The target is a type II toxin-antitoxin system HicB family antitoxin from uncultured Slackia sp.

Target sequence: MGKYIYDAVLTPEEEGGYSVDVPALPGCFTCGDDYRDAVFMAADAMKTWIAAALADGRALPPYERAEAPEGCERVSVFVEALED

Starting nanobody, numbered sequentially along the chain: DVQLVESGGGSVQAGGSLRLSCAASGRTFKIPAAAWFRQAPGKEREFVVAIQIKLGQISYADSVKGRFTISVDNAKDTVYLQMNSLKPEDTAVYYCAAIIRTPGTSGLKRYWGLGTQVTVSS

Here is the predicted structure of the unmutated complex.
């Protein structure tokens, strides 16, 4: 079980909820119905992305602090993922 | 319920162009974010491009920058991928993914399409 941390950017959507992306992990994106759900979904999306990368033998990107545009939330998300 | 359906795939010679479409069915909703992925035979699915509408941010994989363009038409609930200067290395099944509000619950959900084949001959 490997331990990983990356920043997620939570973008509030007009009718509620957040869209979520993880800039260091290309294509790692999801959404949540509120802040807490969005953070949970970010962790889930990160675990899936990391597992797929490791199964494919790809190197994981280094941690980099994400820049969140005005009105967005930046949150550092910790996950544990099984290595293949 | 919402379904994503890709179209526009096919065979083309190197240097050619194709335009992929990904249509959301069901009730008409805005698409705040979308992406395209691809999977070549014997390889894992890889990222191609993503767009976040509210922020006006587009992120391309290095391998497609300058050649591919993503767009979203929220009036038609359709995501597009314009692919120019195609190379044999672009041969793959292309998948659309989008964040859309779920019908009946007004919650946000991520959906995947079923994929469309693109084949580029040298």
């Amino acid at each position: 079980m490997g331990k990983y941390i990356y920043d997620a950017v939570l973008t509030p959507e007009e009718e509620g909820g957040y869209s979520v992306d993880v800039p260091a992990l290309p294509g790692c994106f999801t959404c949540g119905d509120d802040y807490r759900d969005a953070v949970f979904m970010a962790a889930d999306a990160m675990k899936t992305w990391i597992a797929a990368a490791l199964a494919d033998g790809r190197a994981l990107p280094p941690y980099e602090r994400a820049e969140a545009p005005e009105g967005c939330e930046r949150v550092s998300v910790f996950v544990e993922a099984l290595e293949d | 319920d919402v379904q994503l359906v890709e179209s526009g795939g096919g065979s083309v010679q190197a240097g050619g162009s194709l335009r992929l479409s990904c249509a959301a069915s069901g009730r008409t909703f805005k698409i705040p974010a979308a992406a395209w992925f691809r999977q070549a035979p014997g390889k894992e699915r890889e990222f191609v491009v993503a767009i976040q509408i509210k922020l006006g941010q587009i992120s391309y994989a290095d391998s497609v920058k300058g050649r591919f363009t993503i767009s979203v038409d929220n009036a038609k609930d359709t995501v597009y991928l314009q692919m120019n200067s195609l190379k044999p290395e672009d041969t793959a099944v292309y998948y659309c993914a989008a964040i859309i509000r779920t019908p009946g619950t007004s919650g946000l959900k991520r959906y995947w399409g079923l994929g469309t084949q693109v084949t580029v001959s040298s």

All structures and outcomes here are computed, not measured, so real binding may differ.

## Step 1: K54I and L108I

With K54I and L108I, predicted binding is greatly reduced, and the starting design remains the incumbent. In CDR2, Ile54 still meets target Thr11 but lacks the lysine's hydrogen bond to the Pro12 backbone. In CDR3, Ile108 keeps target Glu13 and Cys31 while losing Gly17, Tyr18 and a backbone hydrogen bond to Asp33. Either change could be responsible.

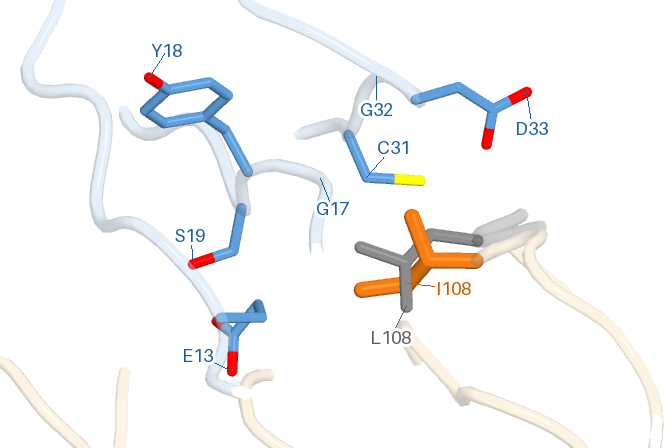
L108I near target Glu13, Gly17, Tyr18 and Cys31, with the old side chain gray, the new one orange and the target blue. Only one of the repeated predictions is pictured each time, with dashes for its possible hydrogen bonds; the discussion ignores those that don't recur across predictions.

## Step 2: R101S and R110I

The CDR3 pair R101S and R110I ranks worse. Binder Arg101 forms a salt bridge with target Glu15 and hydrogen bonds to the Glu15 and Gly16 backbone, whereas serine only grazes Glu15. Ile110 trades the arginine's contacts with target Phe29 for packing against Thr30. The two effects cannot be separated here.

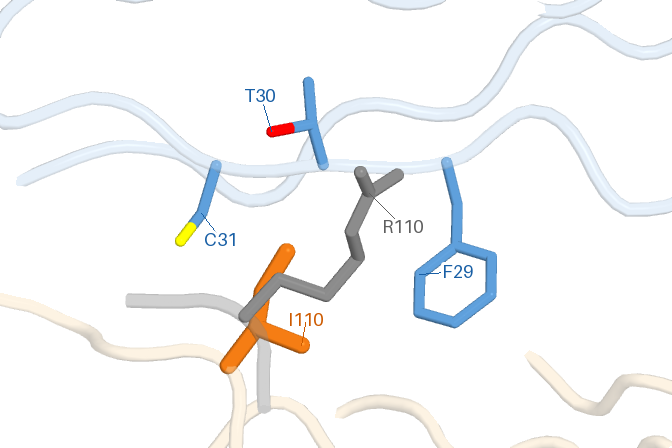
R110I beside target Phe29, Thr30 and Cys31.

## Step 3: R101K

On its own, R101K is disfavored by the calculation. Lysine retains the packing and backbone hydrogen bond at target Glu15, but loses the salt bridge and the bond to Gly16. Positive charge alone seems insufficient: arginine's broad guanidinium group can probably reach more acceptors at once.

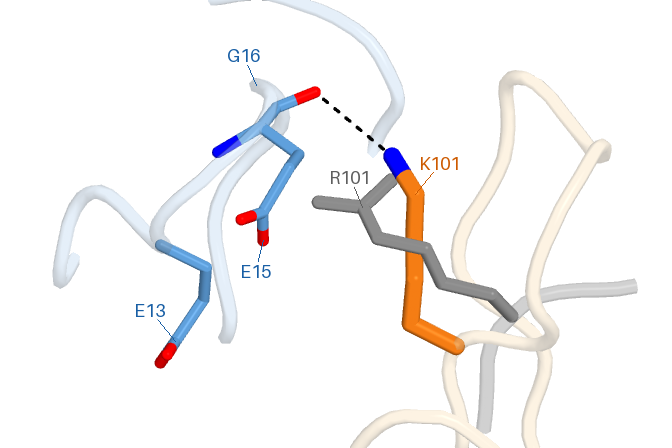
R101K with target Glu13, Glu15 and Gly16.

## Step 4: A33I

A33I improves predicted binding and is carried forward. This CDR1 alanine has no lasting contact with the target, while isoleucine reaches target Ser19 and Phe29. Neighboring binder Pro32 also gains contact with Ser19. The larger hydrophobic side chain likely fills unused space beside the aromatic ring.

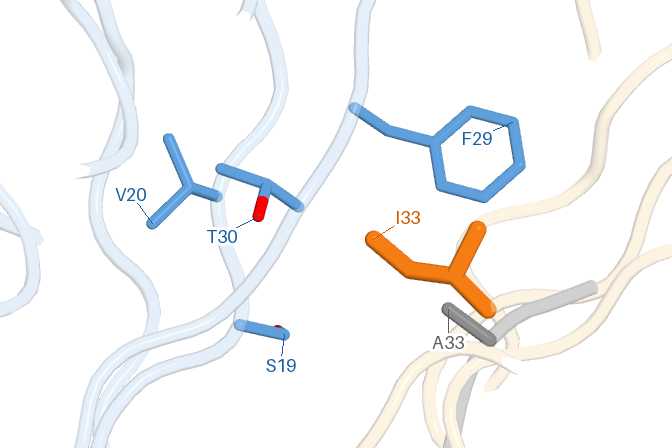
A33I next to target Ser19 and Phe29.

## Step 5: L108H and R110Q

A design carrying L108H and R110Q is predicted to bind worse than the incumbent. Binder Leu108 lies against target Glu13, Tyr18 and Cys31, and the more polar histidine holds none of these contacts. Gln110 stays against target Phe29 without bonding to its backbone. Lost packing at 108 is a plausible cause, though it is not isolated.

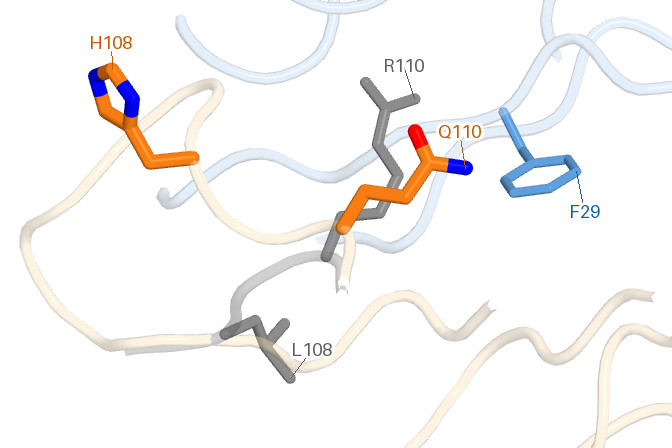
L108H and R110Q near target Phe29, with the old binder superimposed on the new pose.

## Step 6: S106G and L108M

Together, S106G and L108M rank better, and both enter the incumbent. Met108 keeps the leucine's contacts with target Glu13, Tyr18 and Cys31 and adds Gly17, perhaps because its flexible chain follows the surface more closely. Binder position 106 makes no persistent contact either way, although glycine could contribute by altering the shape of CDR3.

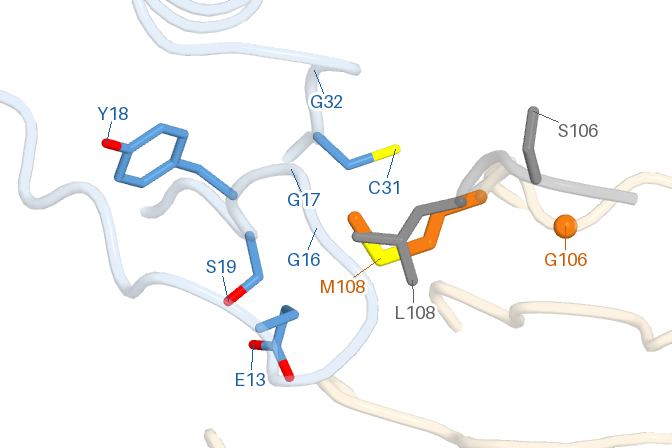
L108M and S106G with target Glu13, Gly17, Tyr18 and Cys31.

## Step 7: I99V and K109G

Predicted binding is essentially unchanged by I99V and K109G, so the incumbent stays. In CDR3, the smaller Val99 covers the same target residues as isoleucine: Phe29, Thr30 and Cys31. Binder position 109 only brushes Cys31 as either lysine or glycine, suggesting that the removed atoms do little at the interface.

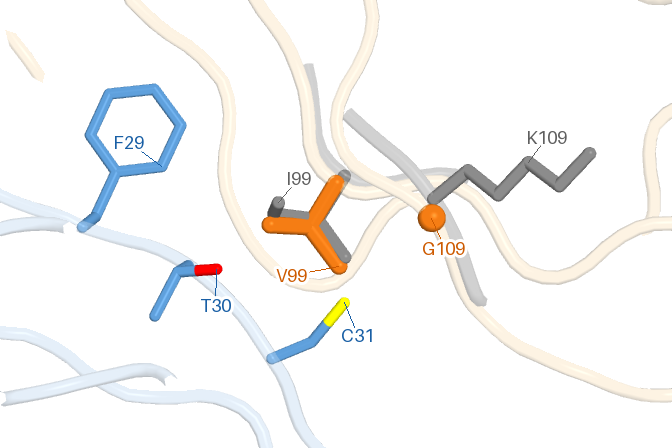
I99V and K109G beside target Phe29, Thr30 and Cys31.

## Step 8: I33L

The calculation disfavors I33L. Leucine preserves the contact with target Phe29 but gives up Ser19. Since the two side chains are isomers, the difference probably lies in shape, with isoleucine's branch near the backbone fitting this site better.

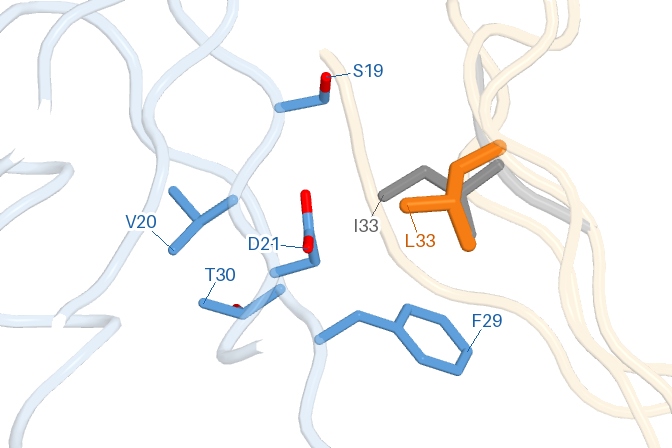
I33L near target Ser19, Asp21 and Phe29.

## Step 9: P32L, I99V and P103L

The combination of P32L, I99V and P103L is predicted to bind better and becomes the incumbent. Leu32 meets target Glu13 as proline did, Val99 keeps the isoleucine's partners, and CDR3 position 103 still has no stable contact. Elsewhere, binder Gln52 gains a hydrogen bond to Glu13 while Met108 loses touch with that residue. Replacing the prolines may let the loops settle differently, but no single change can take the credit.

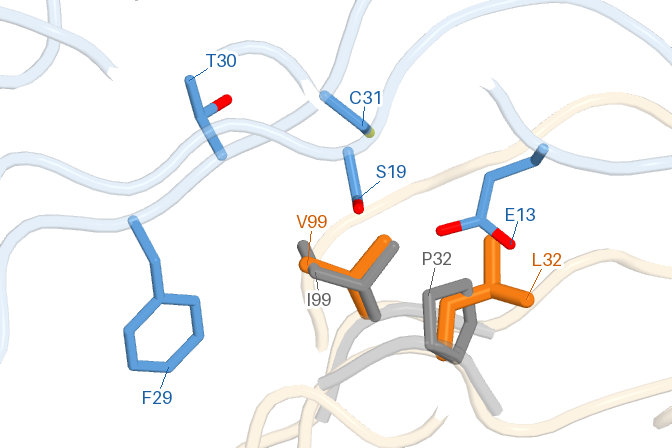
I99V and P32L with target Glu13, Phe29, Thr30 and Cys31.

## Step 10: K30R, A34G and R110T

K30R, A34G and R110T leave the ranking about level and are not kept. In CDR1, Lys30 forms salt bridges with target Glu14 and Glu15, while arginine retains only the latter. Binder position 34 stays out of steady contact. Thr110 merely skims target Phe29 and Thr30, so the hydrogen bond from Arg110 to the Phe29 backbone appears dispensable in this setting.

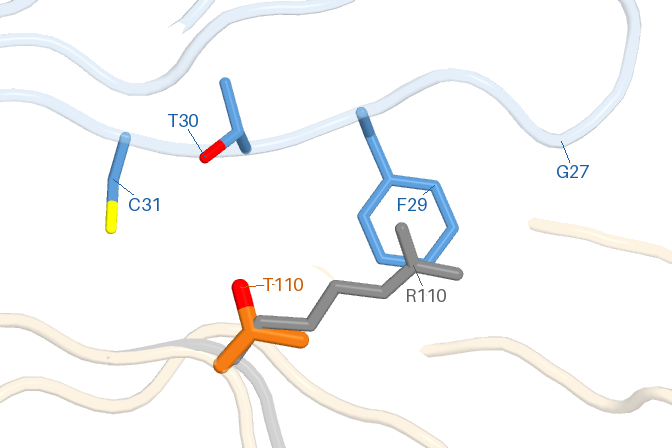
R110T near target Gly27, Phe29 and Thr30.

## Step 11: L55F, G56D and R110E

With L55F, G56D and R110E, the design ranks far worse. In CDR2, Phe55 keeps the leucine's contacts with target Thr11, Pro69 and Cys72, and the new aspartate finds no steady partner. Glu110 shifts from target Phe29 to Thr30, forming a hydrogen bond there. Binder Phe29 and Lys30 lose their interactions with target Glu15, and Gln52 its bond to target Glu13. Added negative charge may suit this acidic target poorly, though the bulkier ring could also matter.

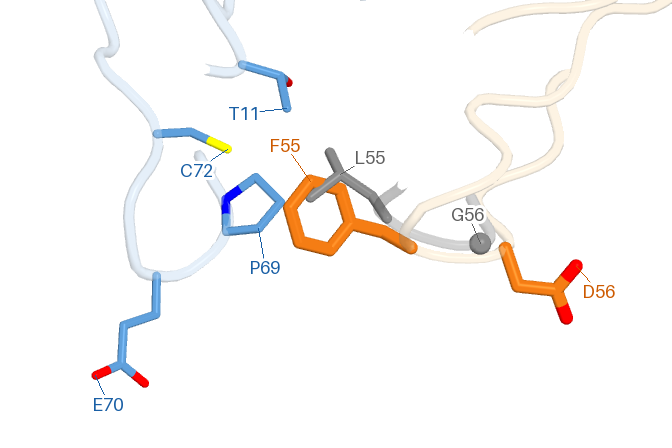
L55F and G56D beside target Thr11, Pro69 and Cys72.

## Step 12: L32M, K54S and Q57N

Introducing L32M, K54S and Q57N reduces predicted binding. Met32 still rests on target Glu13, and CDR2 position 57 remains at the fringe of target Pro69. The clearest difference is at binder position 54, where serine bonds to Glu13 but abandons the lysine's hold on target Thr11 and the Pro12 backbone. As in step 1, losing that backbone bond may contribute.

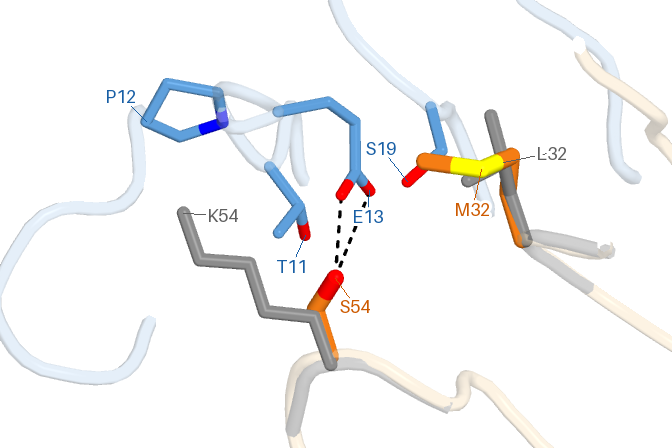
K54S and L32M with target Thr11, Pro12 and Glu13.

## Step 13: L32P, L55R and R110Y

The set L32P, L55R and R110Y is strongly disfavored. Pro32 still touches target Glu13, and Tyr110 lies against target Phe29 without the backbone bond. Arg55 keeps target Pro69 and Cys72, exchanges Thr11 for Val9, and gains a salt bridge with Asp21. Meanwhile, binder Lys30 loses its bridge to target Glu14, and framework Glu44 leaves target Asp56. A new salt bridge evidently need not outweigh the accompanying disturbances.

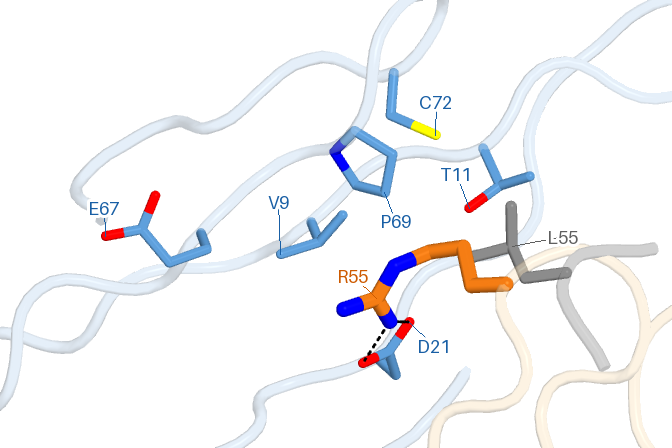
L55R among target Val9, Thr11, Asp21, Pro69 and Cys72.

## Step 14: A34G

A34G alone leaves predicted binding about the same, and the incumbent is retained. Neither alanine nor glycine at this CDR1 position engages the target consistently, so the methyl group seems to matter little.

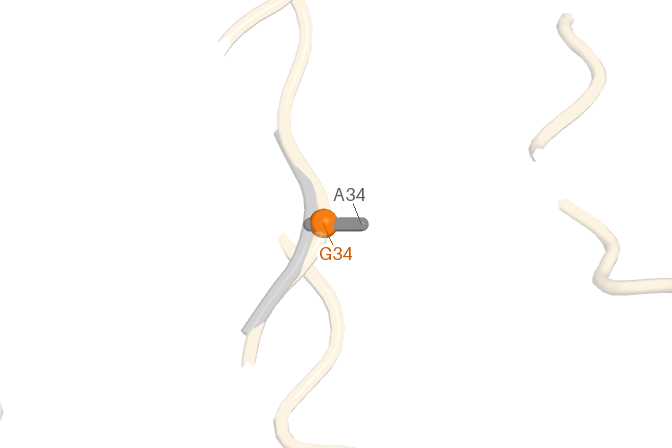
A34G, with no target residue near enough to be drawn.

## Step 15: F29Y, I33T and R101D

After the binder changes F29Y, I33T and R101D, predicted binding is sharply reduced. Tyr29 loses the phenylalanine's contact with target Glu15, and Thr33 keeps target Phe29 but not Ser19. Asp101 drops the bond to target Gly16 and places a negative charge beside Glu15, where arginine made a salt bridge. Repulsion probably compounds the lost packing.

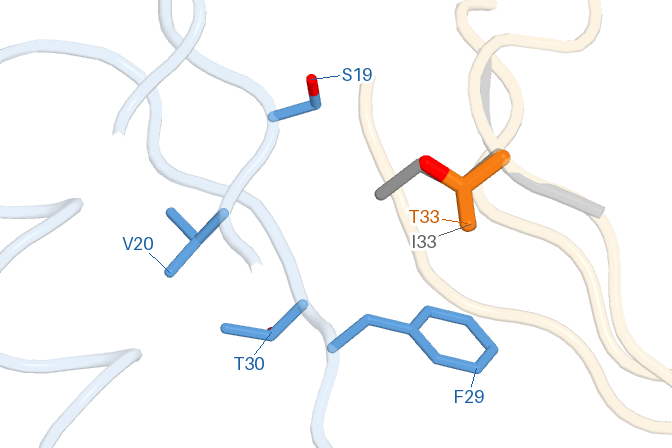
I33T next to target Ser19 and Phe29.

## Step 16: K109G and R110T

Pairing K109G with R110T gives about the same ranking, and neither is adopted. Gly109, like lysine, hardly reaches target Cys31. Thr110 replaces the arginine's packing and hydrogen bond at target Phe29 with glancing contacts along Phe29, Thr30 and Cys31. This echoes step 10, although the contacts do not explain why the loss is tolerated.

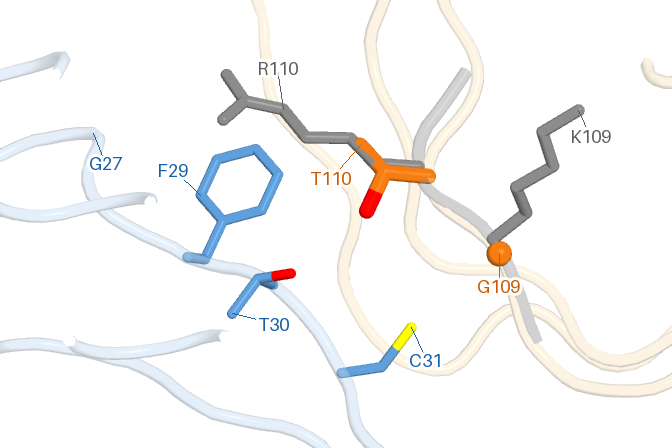
R110T and K109G beside target Phe29, Thr30 and Cys31.

## The final design and what the target favors

The best design is the incumbent from step 9. It carries P32L, A33I, I99V, P103L, S106G and L108M, and is predicted to bind far better than the start, with a confidently modelled interface.

Final sequence: DVQLVESGGGSVQAGGSLRLSCAASGRTFKILIAAWFRQAPGKEREFVVAIQIKLGQISYADSVKGRFTISVDNAKDTVYLQMNSLKPEDTAVYYCAAVIRTLGTGGMKRYWGLGTQVTVSS

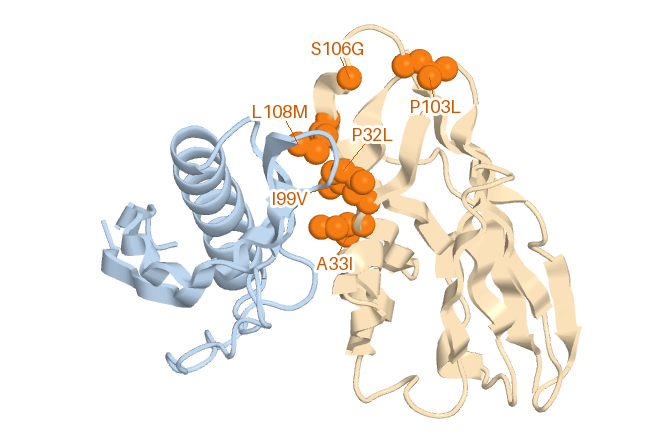
The final complex, with the target pale blue, the binder pale orange and side chains that differ from the start as orange spheres.

The predictions favor hydrophobic cover over target Phe29 and its neighbors, supplied by binder Ile33, Ala35 and Val99 and framework Phe37 and Phe47. Isoleucine at 33, which also reaches target Ser19, is the only improvement traced to a single change. The best design also places a flexible, nonpolar Met108 against target Gly17 and Cys31, and an aliphatic Leu55 against Thr11, Pro69 and Cys72.

Along the acidic stretch from target Pro12 to Gly16, the predictions favor positive charges and hydrogen bond donors: binder Lys30, Gln52, Lys54 and especially Arg101, where even lysine falls short. Binder positions 34 and 109 appear tolerant of glycine, and 110 of threonine.

The calculation argues against replacing Ile33 or Arg101. Less certainly, because the changes came in groups, it disfavors adding acidic residues, removing Lys54, enlarging Leu55, or putting isoleucine or histidine at 108.